# Fitting a Minibinder to a Cyanobacterial ATPase

Our target is an ATPase from Cyanobacteriota, and the sequence we have may be just one domain of it. The site is a largely helical stretch near the end of that sequence, where aromatic and aliphatic side chains lie among acidic and small polar ones.

Here is the target: MESMDDLLAQLKAEYEQKDAGVQPQEKPLFQEQPLNSPLTDPPTSESPAKIPDWVSTAQDRELAEMRTEFDKKDQEDALKQQQELEAEQKRVQQQKQREREALTQQATEWLKKLSPNSAEGLWFEEFSDSYPSKLEAAIDYLQALKETQS

And here is our starting minibinder, 91 residues long: SLEKVVRVLEEFLLVAEYKETRDGAREAIAIINRAINGGKREERQAIKELYALSLELMRNARETKNPIAKKEWNLVAILTLRAILTLEAMQ

In silico complex, binder last:
């Protein structure tokens, strides 16, 4: 039923909704209340009780510091993930390079042994016309043969 | 073995991008399977058919300007020759 792709799409849509629809302001009934002093006195539409300036500034600083720490951790996690991806790509590329170097050596030896008058040799001449060089043709040829060996 | 060549051709069908190269691979599979399921006469006939197919595949590889399609054509051509050589060794 539900694949991992479906779940990820649902989560992405939720993130886009929060990102695009920073909800229109919270209900106007509250004037960012914890911003008020400990003495709460909202008798009418006025708000005479106010948070002392040093309390509000300290809360803003703490929230900013928390946001900075989350952002730093998110950046560190993203960098680590990128580094792991790059390391995997590098391992794959190094393996492919070693395999190609081995095939190049094998192709060089194979070409020396290939009889140009044999059926395989005549076929290979025709085959190699689509390659920049006979060596490149031989590498692909031997690679495909290796993939069919049991 | 011929069965291994068929398996590699079937794997090619799963990843190949171009319909025409897949059609060539399906034709090769069909020819090889008739040889697997037949006797010496069917094997000799398959050699002829695979050789003709390989020439067509090589011509297509030369004529295309798309490097990915060229690579696909050439791979199928190599696999048909592998099948030919395997069949000849069975004779």
């Amino acid at each position: 039923m539900e694949s991992m792709d479906d779940l990820l799409a649902q989560l992405k849509a939720e993130y886009e909704q929060k990102d695009a629809g920073v909800q229109p302001q919270e209900k106007p009934l509250f004037q960012e209340q914890p911003l008020n002093s400990p003495l709460t006195d909202p008798p009418t539409s006025e708000s005479p009780a106010k948070i002392p300036d040093w309390v509000s500034t300290a809360q803003d600083r703490e929230l900013a510091e928390m946001r900075t720490e989350f952002d730093k951790k998110d950046q560190e996690d993203a960098l680590k993930q990128q580094q792991e991806l790059e390391a995997e790509q590098k391992r794959v590329q190094q393996q492919k390079q070693r395999e190609r170097e081995a095939l190049t050596q094998q192709a060089t030896e194979w070409l020396k042994k290939l009889s140009p008058n044999s059926a395989e040799g005549l076929w290979f001449e025709e085959f190699s016309d689509s390659y920049p060089s006979k060596l490149e043709a031989a590498i692909d040829y031997l690679q495909a043969l290796k993939e069919t060996q049991s | 073995s011929l069965e291994k060549v068929v398996r590699v051709l079937e794997e090619f069908l799963l990843v190949a991008e171009y319909k025409e190269t897949r059609d060539g691979a399906r034709e090769a599979i069909a020819i090889i399977n008739r040889a697997i399921n037949g006797g010496k006469r069917e094997e000799r006939q398959a050699i002829k058919e695979l050789y003709a197919l390989s020439l067509e595949l090589m011509r297509n590889a030369r004529e295309t300007k798309n490097p990915i399609a060229k690579k696909e054509w050439n791979l199928v051509a190599i696999l048909t020759l592998r099948a030919i050589l395997t069949l000849e060794a069975m004779q």

The binder faces the site with helices 1, 3 and 4. Across from them are target residues including the aromatic W123, F127 and Y141, the acidic E126 and E147, and A144, L145 and T148.

Every structure here is predicted, and every statement about binding is inferred from those predictions, with nothing measured. At each step we compare a variant with the best design so far, which we call the reference. Swaps are always in the binder.

## 1. L85F

We begin on helix 4, where L85 only grazes the target's E120 and Y141, and swap it for phenylalanine. Predicted affinity falls, so the starting design remains the reference. The variant has no reliable bound pose to inspect, but a rigid ring may be too bulky for this spot.

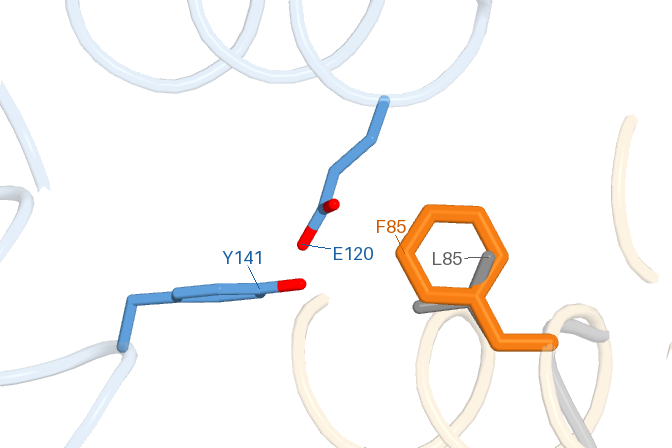
L85F near target E120 and Y141, with the old side chain in gray, the new one in orange and target residues in blue. Here and below, any dashes link polar atoms that lie close in one sampled model; some don't hold up in repeat predictions, and the text doesn't count them.

## 2. M58W

On helix 3, M58 rests against the target's W123, E126 and F127. With tryptophan in its place, the design is predicted to bind more weakly, and we keep methionine. The calculation cannot place this variant with confidence. A slender, flexible chain probably fits among those residues in a way a broad ring cannot.

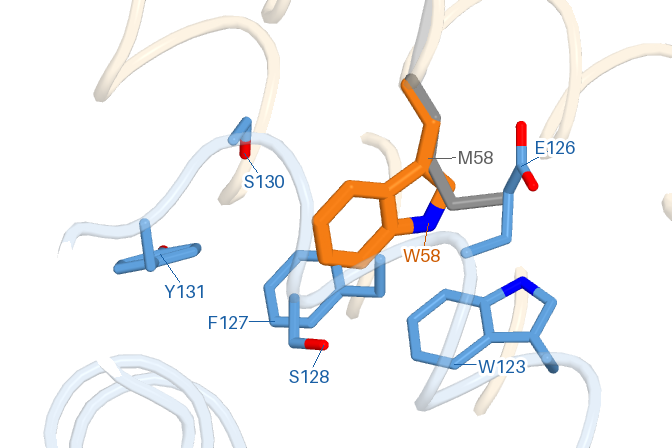
M58W with the surrounding target residues, including W123, E126 and F127.

## 3. K70H

Next, K70 on helix 4, which just brushes the target's S130, becomes histidine. Predicted affinity is about the same, and the reference stands. Yet the histidine hydrogen bonds to target S130, including its backbone, and leans on Y131, while binder N74 gains a hydrogen bond to that tyrosine. Perhaps these bonds merely replace ones made with water.

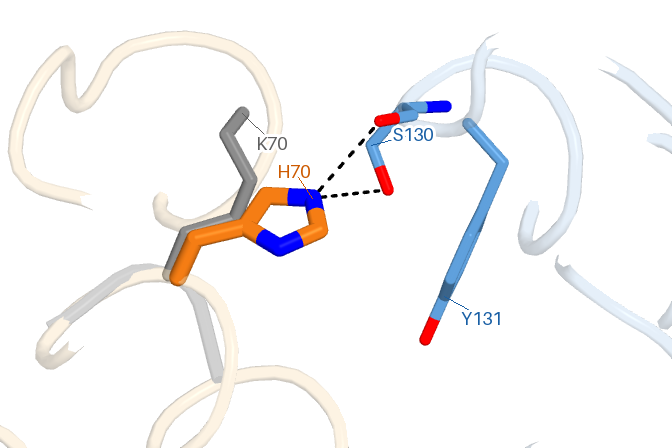
K70H beside target S130 and Y131.

## 4. K70R and R82P

This step pairs two swaps on helix 4. K70, at the fringe of target S130, becomes arginine. R82, which lies against target L145 and T148 and hydrogen bonds to the latter, becomes proline. The calculation has no real preference, so neither is kept.

R70 still scarcely reaches S130. P82 holds on to L145 but loses T148, and binder L55 now meets target E126. Proline usually strains a helix, so losses and gains may be cancelling, but we cannot separate them.

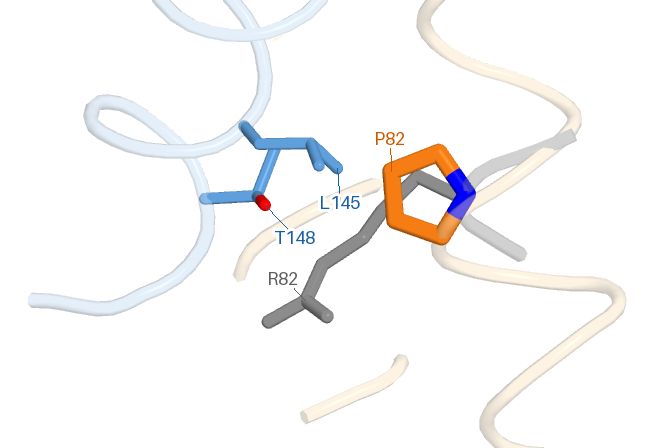
R82P with target L145 and T148.

## 5. M58Y

We return to M58, seated against target W123, E126 and F127, and put in tyrosine. The result is a poorer predicted binder, which we set aside. No dependable pose emerges. As with tryptophan, the likely trouble is shape: having aromatic neighbors does not mean there is room for another ring.

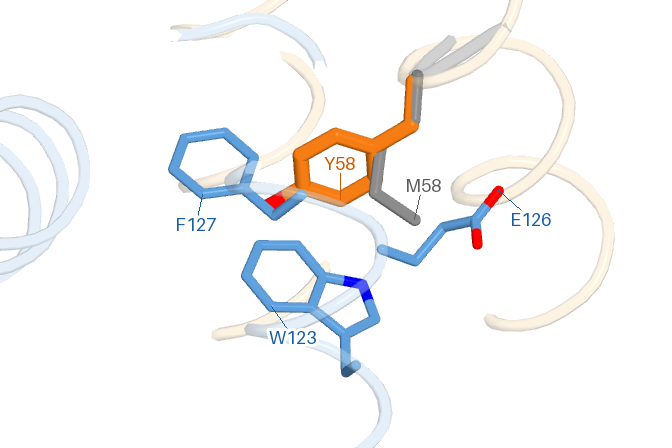
M58Y among target W123, E126 and F127.

## 6. A77G

A77, on helix 4, makes only glancing contact with the target's W123. Glycine removes its methyl group. Predicted affinity falls sharply, and alanine stays. We have no trustworthy complex to explain why, but alanine may supply both a close fit and helix stability, and flexible glycine would give up both.

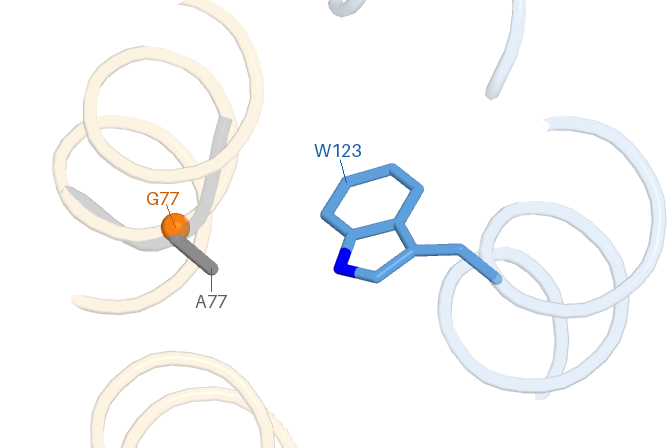
A77G next to target W123.

## 7. M58R

Now arginine replaces M58, the side chain lying on target W123, E126 and F127. The calculation strongly disfavors this swap, and we drop it. You might imagine a salt bridge to E126, but no convincing pose appears. Burying a charge beside the aromatic rings is probably costly, and arginine, like tryptophan and tyrosine, is larger than methionine.

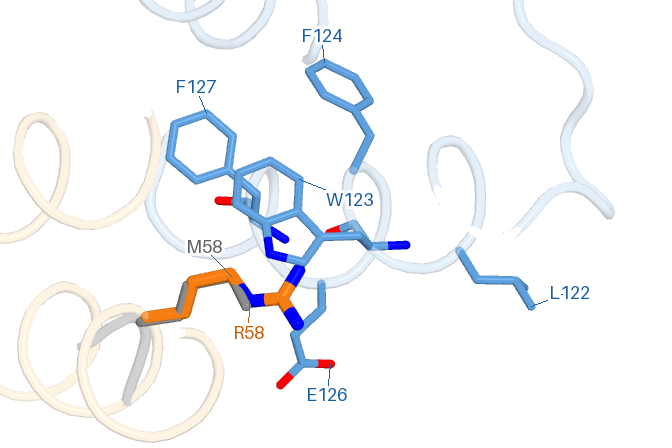
M58R with nearby target residues, including W123, E126 and F127.

## 8. A77I

Here A77, lightly touching target W123, grows into isoleucine. This variant is predicted to bind far more weakly, so the reference is unchanged. Its placement on the target is uncertain. A branched side chain may crowd the interface, and together with glycine this suggests a position suited to something small that favors a helix.

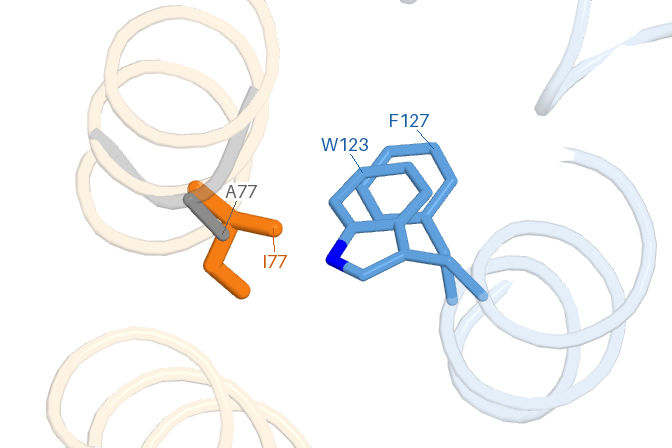
A77I beside target W123 and F127.

## 9. Y51Q

Y51 on helix 3 sits against the target's W123, and we swap it for glutamine. Predicted affinity hardly moves, and the reference keeps its tyrosine. Glutamine makes no lasting contact with the target, so this particular contact with W123 appears dispensable.

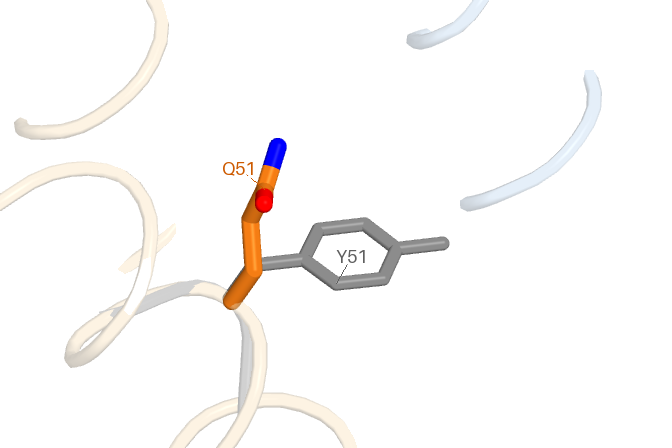
Y51Q, with no target residue near enough to be drawn.

## 10. K4R

Over on helix 1, K4 leans on the target's T148. Arginine preserves the charge and offers more hydrogen bond donors. The two designs come out about level in predicted affinity, so lysine remains. R4 contacts target T148 and S150 and hydrogen bonds to S150 and the backbone of E147. Bonds at the end of the target chain, which is probably mobile and exposed, may be worth little.

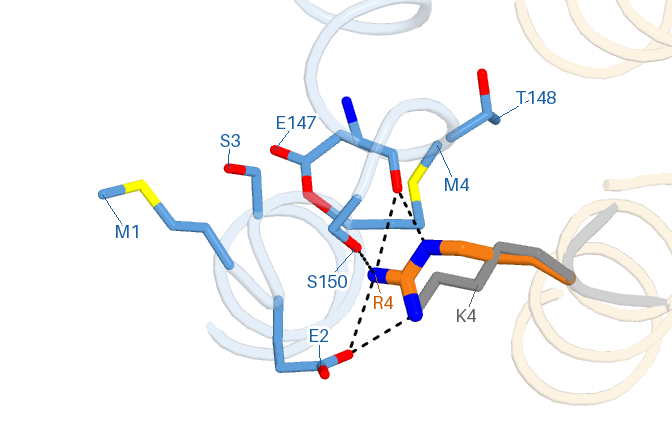
K4R with target residues including E147, T148 and S150.

## 11. I78Y

I78 on helix 4 nestles against the target's F127, Y141 and A144. With tyrosine there, predicted affinity is much lower, and we retain isoleucine. The calculation finds no pose it can be sure of. This hydrophobic patch plausibly accommodates a compact aliphatic group better than a long ring with a polar tip.

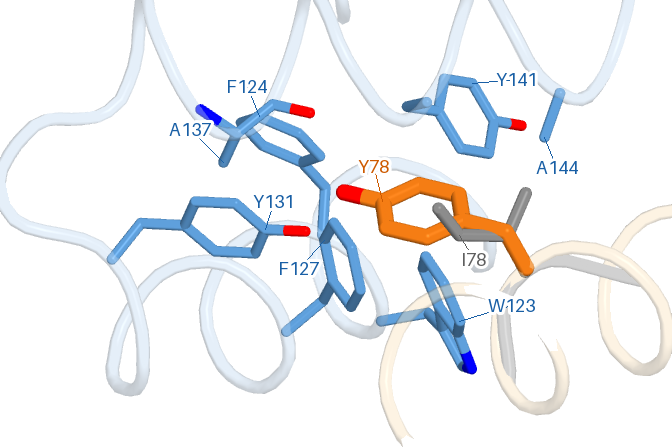
I78Y amid target residues including F127, Y141 and A144.

## 12. V8I and R62L

V8 on helix 1, which skims target E147 and T148, becomes isoleucine. Meanwhile R62 on helix 3, which forms a salt bridge with target E126 and touches S130, becomes leucine. The pair is disfavored by the calculation and goes no further. No reliable complex is modelled. Losing the charge pair could be responsible, as could extra bulk at position 8, and neither swap is tested alone.

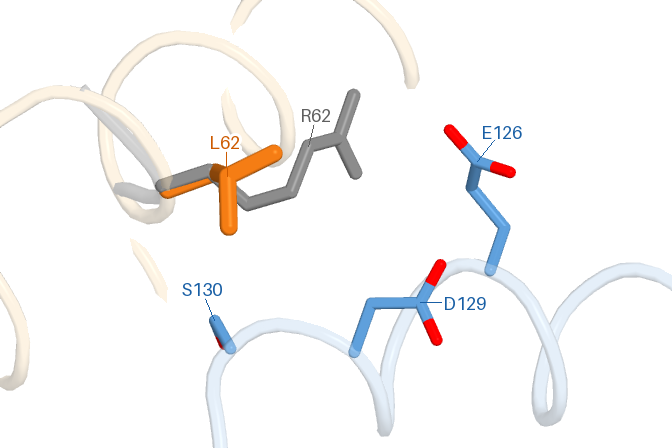
R62L near target E126, D129 and S130.

## 13. V5N and A77I

Asparagine replaces V5, a helix 1 residue resting on target T148, and isoleucine replaces A77, at the edge of target W123. Predicted affinity is lower, and we keep neither swap. Again the bound arrangement is unresolved. A77I was unfavorable alone and could account for the loss, though no contacts explain why the drop is milder alongside V5N.

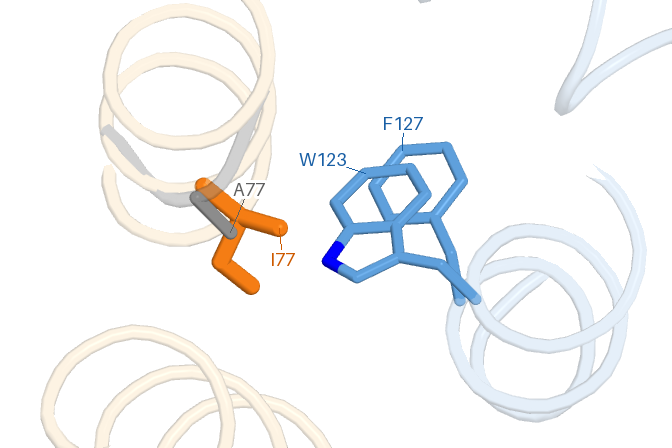
A77I, from the paired swap, with target W123 and F127.

## 14. L75Y

L75 on helix 4 only just reaches the target's A144, and we swap it for tyrosine. This design is predicted to bind far more tightly, and it becomes the reference.

Y75 lies against target A144 and E147 and hydrogen bonds to E147. Alanine's small side chain probably leaves a surface for the ring to cover, while the neighboring glutamate offers a partner for the hydroxyl. Notice how differently tyrosine fares at position 78, about one helical turn away, where the original residue is already well seated.

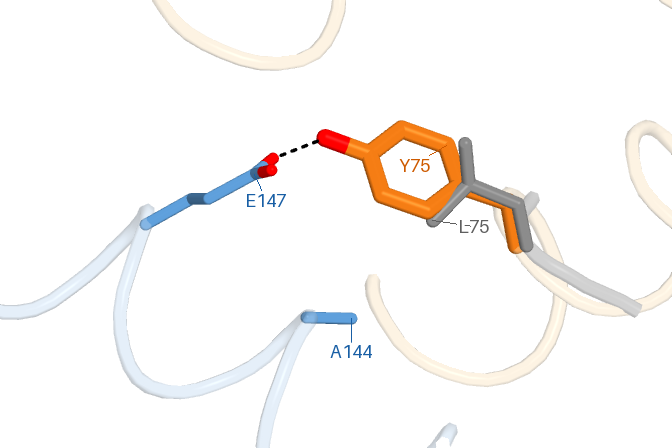
L75Y with target A144 and E147.

## 15. R82I

With Y75 in place, R82 on helix 4 contacts the target's L145 and T148, though without its earlier hydrogen bond. We change it to isoleucine. Predicted affinity rises, and I82 joins Y75 in the reference.

Isoleucine touches the same target residues, so the partners alone do not explain the gain. It may cover their nonpolar surfaces without bringing a charge and a long, mobile chain. Proline's tolerance in step 4, albeit alongside another swap, also suggests that arginine is unnecessary here.

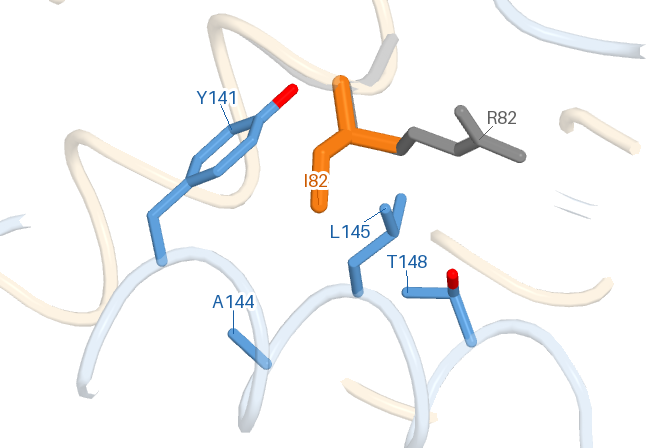
R82I among target Y141, A144, L145 and T148.

## 16. L55K and L81A

L55 on helix 3, in faint contact with target E126, becomes lysine. L81 on helix 4, pressed against target W123 and Y141, becomes alanine. Together they give a better predicted binder, and both enter the reference.

K55 forms a salt bridge with E126. A81 keeps W123 but lets go of Y141, and binder I82 now reaches target A144. The charge pair may help, and the smaller side chain may let helix 4 settle closer, but we cannot credit either swap alone.

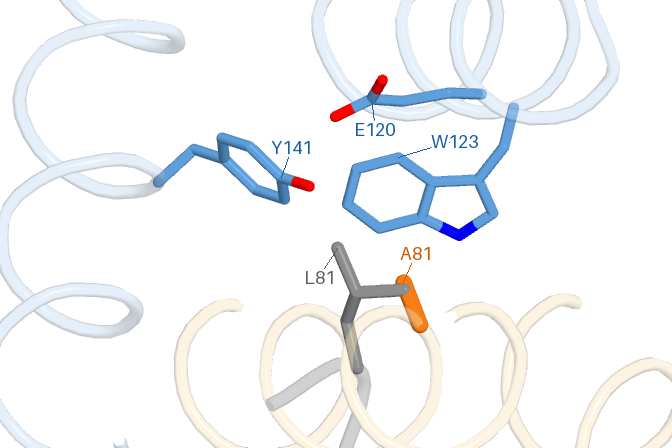
L81A near target E120, W123 and Y141.

## What this target wants

The best design in the series carries L55K, L75Y, L81A and R82I. Its predicted affinity is far higher than that of the start, and its interface is modelled with confidence.

Here is its sequence: SLEKVVRVLEEFLLVAEYKETRDGAREAIAIINRAINGGKREERQAIKELYALSKELMRNARETKNPIAKKEWNYVAILTAIAILTLEAMQ

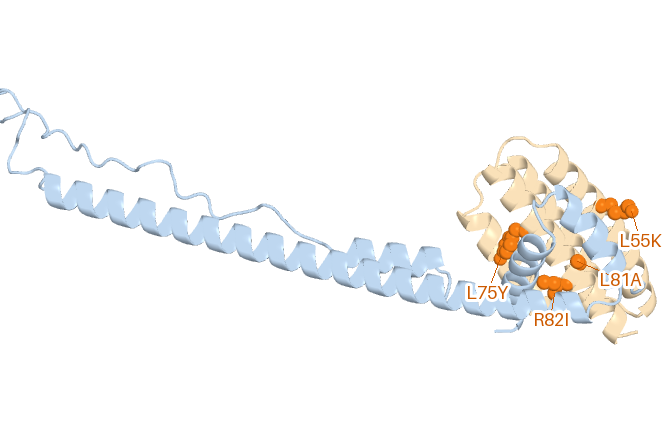
The whole final complex, with the target in pale blue, the binder in pale orange and the side chains that differ from the start as orange spheres.

The predictions favor a closely fitted nonpolar center. Binder M58 lies on the target's W123 and F127, and I78 on its F127, Y141 and A144. Beside them, position 77 does best with alanine, despite how little it touches. Tyrosine is favored at 75, covering target A144 and hydrogen bonding to E147, and isoleucine at 82, against target A144 and L145.

Polar groups surround that center. Binder S54 hydrogen bonds to target W123, and N74 to target S130, though neither position is varied. Lysine at 55, favored together with alanine at 81, pairs with target E126, while binder R62 now only rests on target S130. From helix 1, K4, V5 and V8 gather around target T148.

The calculations argue against large rings or arginine at 58, tyrosine at 78, phenylalanine at 85, and either glycine or isoleucine at 77. Extra hydrogen bonds from positions 4 and 70 leave predicted affinity about where it was. What they favor is keeping the snug center intact and matching the positions around it to the target's local chemistry.